The binder covered a patch of the divalent-cation tolerance protein CutA where parts of two helices, the loops beside them and a pair of strands come together. Acidic side chains lie there among prolines and aromatic rings, and the 84-residue minibinder met them with two helices of its own.

Target sequence: MNLVVLCTVPDEDSAQSIAHALVAEGLAACVNVLPRLTSVYRWEGEVTSGEELLLIIKTRQERYAALEARIKELHPYTVPEIIALPIQHGSKDYLDWLIQSTQ

Starting binder sequence: GLADREWSLREAEEALAELQEFKKEYERYVHRKRKGEASEDEQKRMRKANLAFLRLSAIVHPQRRAARARYAASGGSSSQQQQQ

Here is the predicted structure of the unmutated complex.
Amino acid sequence: MNLVVLCTVPDEDSAQSIAHALVAEGLAACVNVLPRLTSVYRWEGEVTSGEELLLIIKTRQERYAALEARIKELHPYTVPEIIALPIQHGSKDYLDWLIQSTQ
Amino acid sequence: GLADREWSLREAEEALAELQEFKKEYERYVHRKRKGEASEDEQKRMRKANLAFLRLSAIVHPQRRAARARYAASGGSSSQQQQQ
């Protein structure tokens, strides 16, 4: 099963470090780095907002555990936002490439 | 370099603890920054510290995995060695 994994990061340095490590180590086929999203959340009893970046990570189920562990190693937060969604459909050539890139 | 030599389990665990303490400090800093409570000097210092954290994490985690595997292969555990 192929996955899209969403992960937010607080700064560009973290985004680049995580994205490059995941791809270079074969844990993800591709990572899109989306700048300048606004996160709204509760922190220490208060609703807070701030700018973050979004990583859209393409991988397969067999790599997810290692991918999550690697993100946690590099992410500057103690409890980073990491969630995965199944890719129900994709073009065959792209999904073949995804699997090939995450061997 | 640090990445090229074998680390003891104790070295690796001490380094990991320092990385985990940095995460607590960095997250507090991010929230102060979002409230407009971080000076330009603090922002510059914290960016440099985060870059250092990223470089050190790339060394510490592989070394820790290797040190743990070597320790396990020798049949040891931390609790057994502390009882001497």
């Amino acid at each position: 099963m192929n996955l899209v994994v969403l992960c937010t990061v607080p700064d560009e340095d973290s985004a680049q470090s995580i994205a490059h490590a995941l791809v270079a180590e074969g844990l993800a086929a591709c990572v899109n780095v989306l700048p300048r999203l606004t996160s709204v959340y509760r922190w220490e009893g208060e609703v807070t907002s701030g700018e973050e970046l979004l990583l859209i990570i393409k991988t397969r189920q067999e790599r997810y555990a290692a991918l999550e562990a690697r993100i946690k190693e590099l992410h500057p937060y103690t409890v980073p936002e990491i969630i995965a969604l199944p890719i129900q459909h994709g073009s065959k050539d792209y999904l073949d490439w995804l699997i090939q890139s995450t061997q | 370099g640090l990445a090229d030599r074998e680390w003891s389990l104790r070295e690796a665990e001490e380094a990991l603890a320092e990385l985990q303490e940095f995460k607590k400090e960095y997250e507090r800093y991010v929230h102060r920054k979002r409230k407009g409570e971080a000076s330009e000097d603090e922002q510059k210092r914290m960016r440099k510290a985060n870059l250092a954290f990223l470089r050190l994490s790339a060394i510490v985690h592989p070394q820790r995995r290797a040190a743990r595997a070597r320790y396990a292969a020798s049949g040891g555990s931390s609790s057994q060695q502390q009882q001497q």

All structures and binding effects described here are computed estimates, and none has been tested by experiment.

## L54→M

In the binder's second helix, L54 rested against the target's D13, S17 and L74. Changing it to methionine left predicted binding essentially unchanged. M54 gave up L74 and reached S14, apparently an even trade between similarly sized hydrophobic side chains. The starting sequence remained the working design.

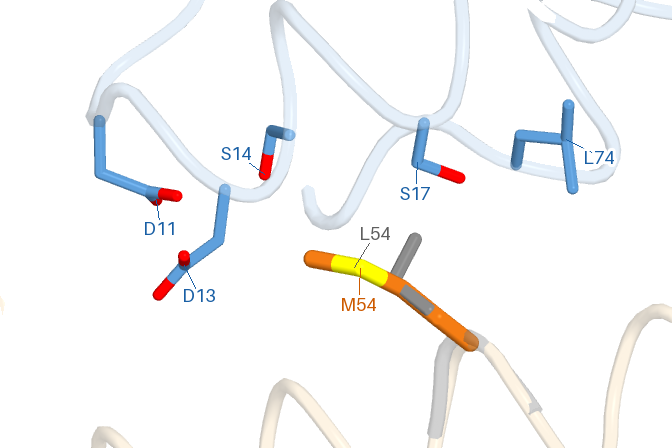
L54→M near target D11, D13, S14, S17 and L74, with the old side chain gray, the new one orange and target residues blue. Each close-up shows one of several predicted models, with close polar atoms joined by dashes; a bond that most other predictions lack is treated as absent in the text.

## K23→H

K23, in the first helix, hydrogen-bonded to the backbone of target K72 and H75 and lay against P76 and Y77. The histidine variant scored far below the working design and was dropped. It had no reliable modelled pose. Histidine probably lacks the reach and steady positive charge that suit lysine to backbone carbonyls at the end of a helix.

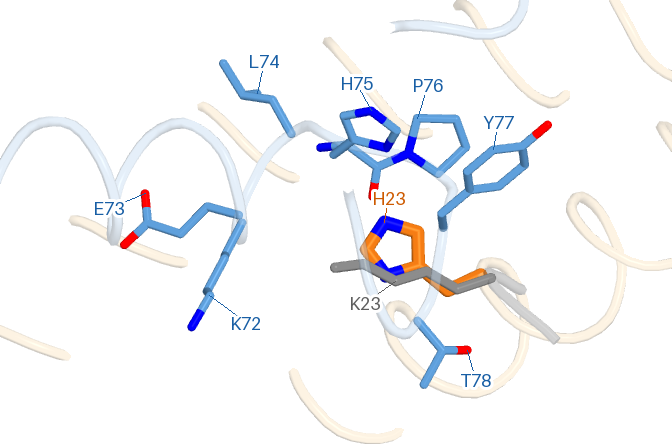
K23→H beside the target stretch from K72 to T78.

## R34→F

Further along the first helix, R34 formed a salt bridge with target E52, hydrogen-bonded to Y41 and the E51 backbone, and touched G50. With phenylalanine there, the modelled interaction got stronger, and this became the working design. F34 lost the polar bonds but lay against G50 and E52, while binder V30 gained contact with target P10. A flat ring may suit the strand surface that glycine leaves open.

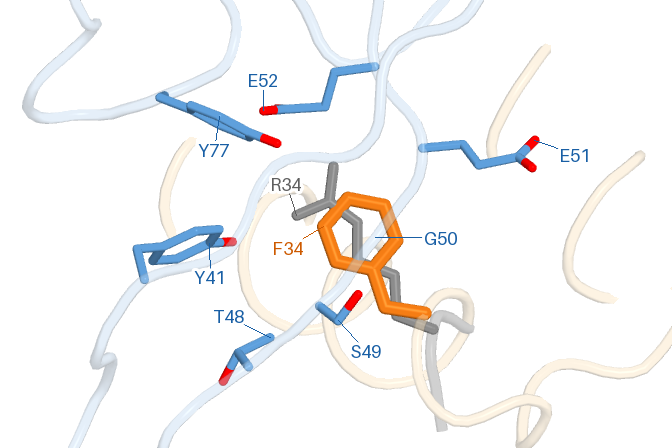
R34→F with target Y41, T48 to E52 and Y77.

## F34→L

The next mutation replaced that ring, which covered target G50 and E52, with leucine. Computed binding went down, so F34 stayed. L34 reached only G50, and V30 lost P10, although binder K23 picked up Y77. Hydrophobicity alone seemed insufficient without the ring's broad face.

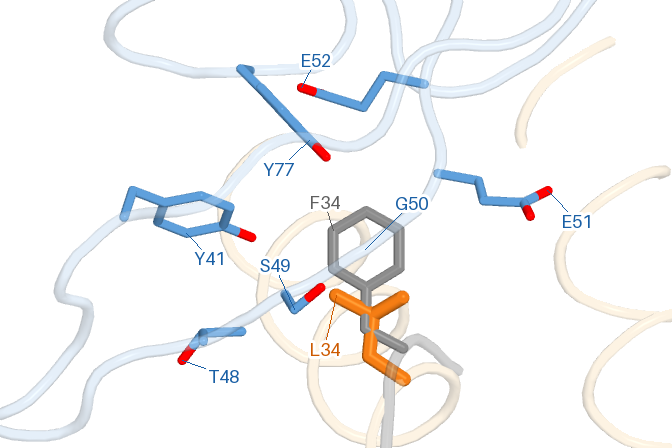
F34→L with target Y41, T48 to E52 and Y77.

## N50→L

N50, in the second helix, hydrogen-bonded to target D11 and S14. Leucine was predicted to improve binding and was carried forward. L50 nestled against D11 and P76; elsewhere, binder K23 gained Y77 and L54 lost L74. Covering the proline may have been worth more than hydrogen bonds that water could also supply.

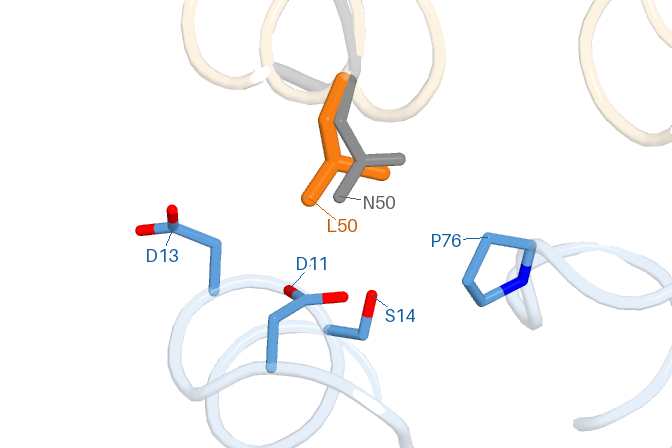
N50→L among target D11, D13, S14 and P76.

## K35→P

K35, in the first helix, only grazed target E46. Proline sent computed binding sharply down and was not kept. The model found no dependable placement for this variant. So faint a contact hardly explains that; more likely, proline, which lacks a backbone amide hydrogen, disturbed the helix right beside F34.

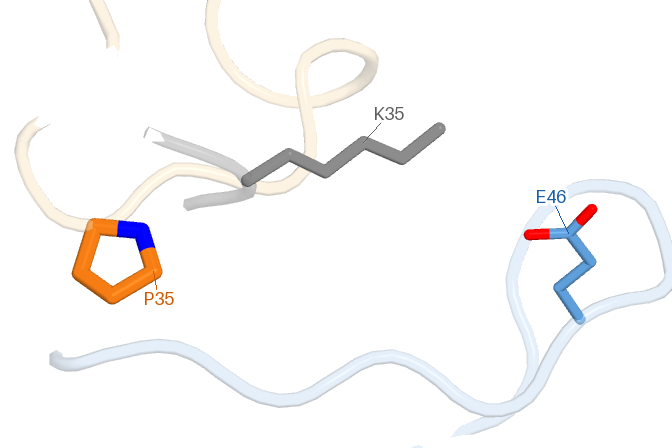
K35→P near target E46, with the variant laid onto the earlier design's pose.

## L54→E

L54, now touching target D13 and S17, was changed to glutamate. Predicted binding was greatly reduced, and leucine stayed. No trustworthy pose emerged, but a negative charge beside D13 would plausibly be repelled, and it would sacrifice the hydrophobic character that leucine and methionine shared.

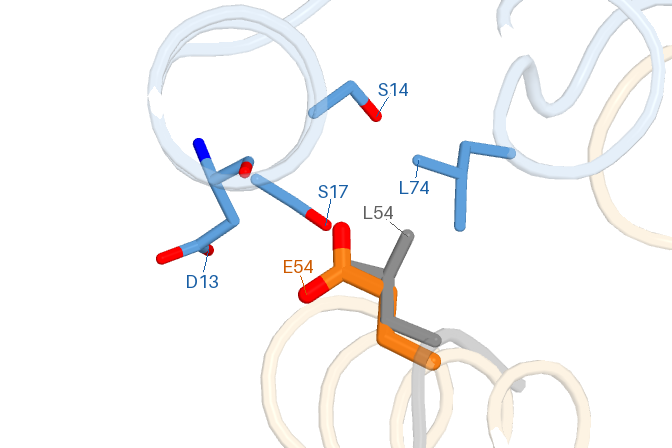
L54→E near target D13, S14, S17 and L74, with the variant laid onto the earlier design's pose.

## A58→N

A58, in the second helix, had no consistent contact with the target. The asparagine variant scored above the working design and took its place. N58 hydrogen-bonded to target R70, and binder L54 regained L74. The longer, polar side chain seems to have reached a partner unavailable to alanine.

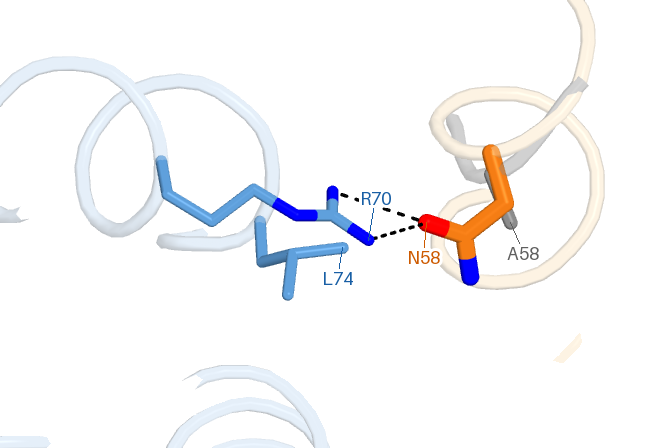
A58→N beside target R70 and L74.

## L54→P

With L54 once more against target D13, S17 and L74, proline was tried in its place. The modelled interaction got much weaker, and the mutation was discarded. The complex could not be placed with confidence. Proline probably bent the second helix while also removing leucine's contacts.

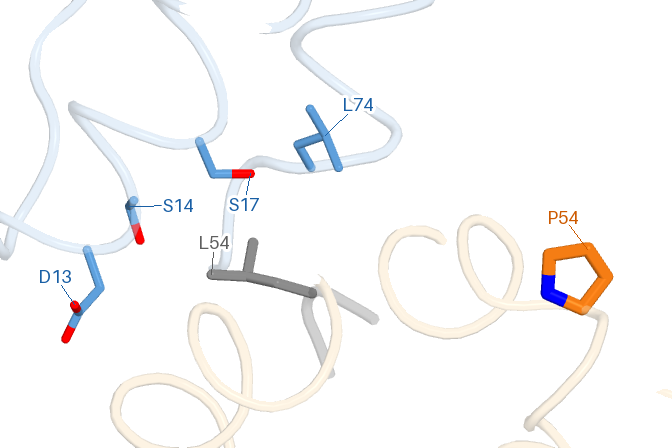
L54→P near target D13, S14, S17 and L74, with the variant laid onto the earlier design's pose.

## S57→D

S57, in the second helix, hydrogen-bonded to the backbone of target E73. Aspartate was predicted to impair binding severely, so serine stayed. D57 touched L74 but lost the hydrogen bond, while binder F53 lost H75 and P76 and K23 lost Y77. A carboxylate cannot normally donate to a backbone carbonyl, and its extra bulk may have displaced its neighbours.

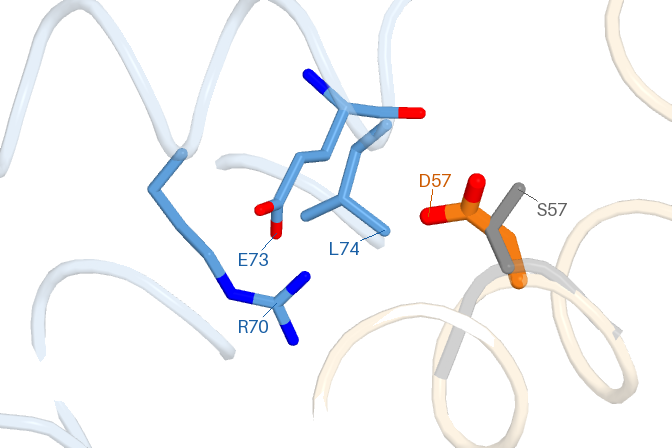
S57→D beside target R70, E73 and L74.

## F53→L

F53, in the second helix, lay across target L74, H75 and P76. Shrinking it to leucine reduced predicted binding, and the working design kept its ring. L53 made no lasting contact with the target, suggesting that it was too short to span the gap.

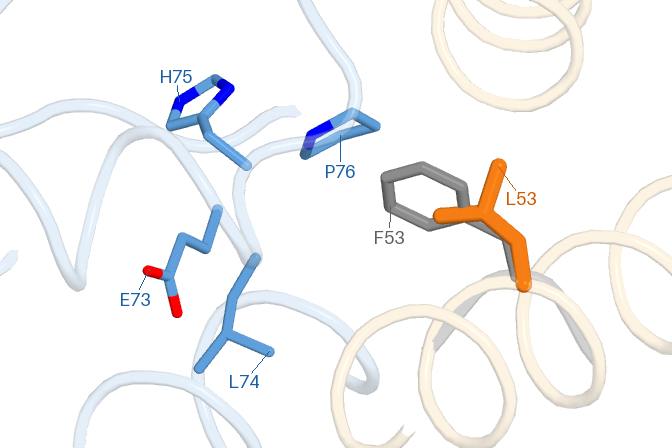
F53→L facing target E73, L74, H75 and P76.

## H61→N

H61, further along the second helix, leaned on target E73. Computed binding fell with asparagine, which was not retained. N61 still touched E73, and binder K35 even gained a salt bridge to E46. The contacts do not explain the loss, though histidine may cover the glutamate more fully.

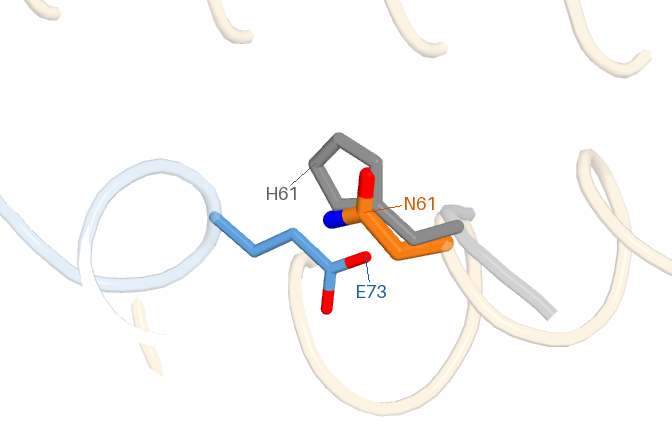
H61→N next to target E73.

## S57→H

This variant exchanged S57, with its hydrogen bond to the target E73 backbone, for histidine. It scored far below the working design and was set aside. H57 kept that bond, added hydrogen bonds to R70 and E73, and pressed against E73 and L74. However, binder F34 lost E52 and F53 lost P76. As with aspartate, a larger residue here seems to have unsettled contacts elsewhere.

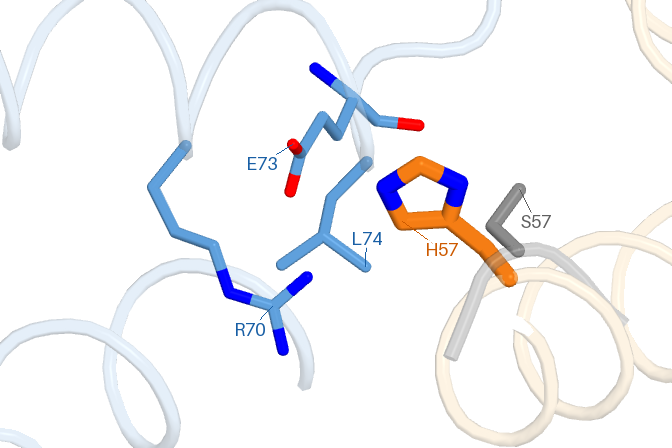
S57→H beside target R70, E73 and L74.

## K23→H on the updated design

Histidine was tried again at K23, which still bonded to the backbone of target K72 and H75 and touched P76 and Y77. Predicted binding was again greatly reduced, and lysine remained. This time there was a pose to inspect: H23 kept H75, P76 and Y77 and reached T78, but missed the K72 backbone. That fits the idea that lysine's long, charged side chain mattered.

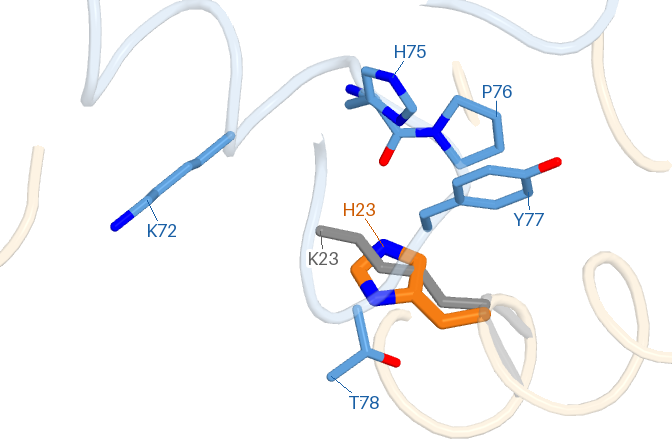
K23→H with target K72, H75, P76, Y77 and T78.

## F53→Q

Glutamine replaced the F53 ring over target L74, H75 and P76. The modelled interaction weakened, so phenylalanine stayed. Like leucine, Q53 found no stable contact. Binder R47 settled against D13, but K23 lost Y77, L50 lost P76 and L54 lost D13, suggesting that the ring also helped seat its neighbours.

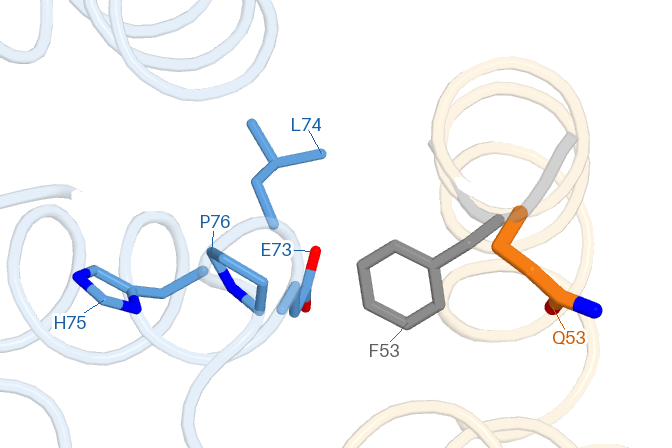
F53→Q facing target E73, L74, H75 and P76.

## R47→V

R47, in the second helix, formed a salt bridge with target D13. With valine, computed binding dropped steeply, and the mutation was rejected. No convincing pose was found. Valine cannot pair with aspartate and is less comfortable in a helix, and either could have contributed.

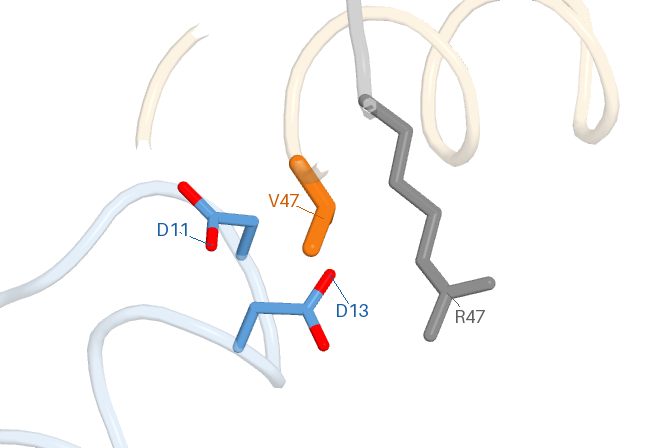
R47→V near target D11 and D13, with the variant laid onto the earlier design's pose.

## R65→G

R65, in the same helix, formed a salt bridge with target E73. Glycine was predicted to impair binding heavily and was not adopted. G65 had no persistent target contact and the binder shifted, with V30 losing P10 and Y77 and F34 losing E52. The salt bridge may have held the binder in register, although glycine could also have loosened the helix.

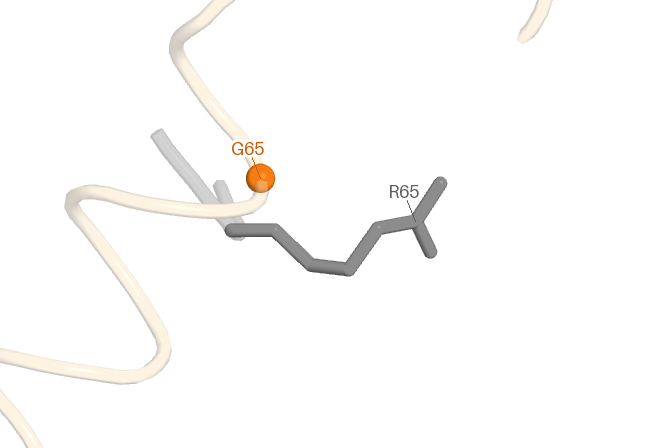
R65→G, with the old binder laid onto the new pose and no target residue close enough to be drawn.

## What the predictions favor

The best design carried R34→F, N50→L and A58→N. It scored far above the starting binder, and its modelled interface was confident.

Final binder sequence: GLADREWSLREAEEALAELQEFKKEYERYVHRKFKGEASEDEQKRMRKALLAFLRLSNIVHPQRRAARARYAASGGSSSQQQQQ

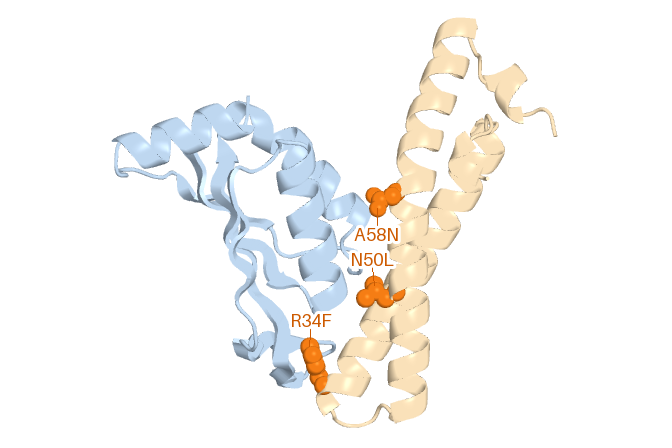
The whole final complex, with the target pale blue, the binder pale orange and side chains that differ from the start as orange spheres.

Against the target's L74 to Y77 stretch, the predictions favor an aromatic ring at binder position 53, leucine at 50 near P76, and lysine at 23 to reach the K72 and H75 backbone. Position 54 suited a hydrophobic residue, either leucine or methionine. Over the target strand at G50 to E52, phenylalanine at 34 was preferred to arginine or leucine. Binder Y26, E27, V30, H31 and L51 also contacted the target but were never varied.

Among the polar contacts, the models favor arginines at 47 and 65 for target D13 and E73, a small hydrogen-bond donor at 57 for the E73 backbone, asparagine at 58 for R70, and histidine over asparagine at 61. They argue against proline in the binding helices, negative charge at 54, larger residues at 57, and trading away the lysine at 23 or either of those arginines.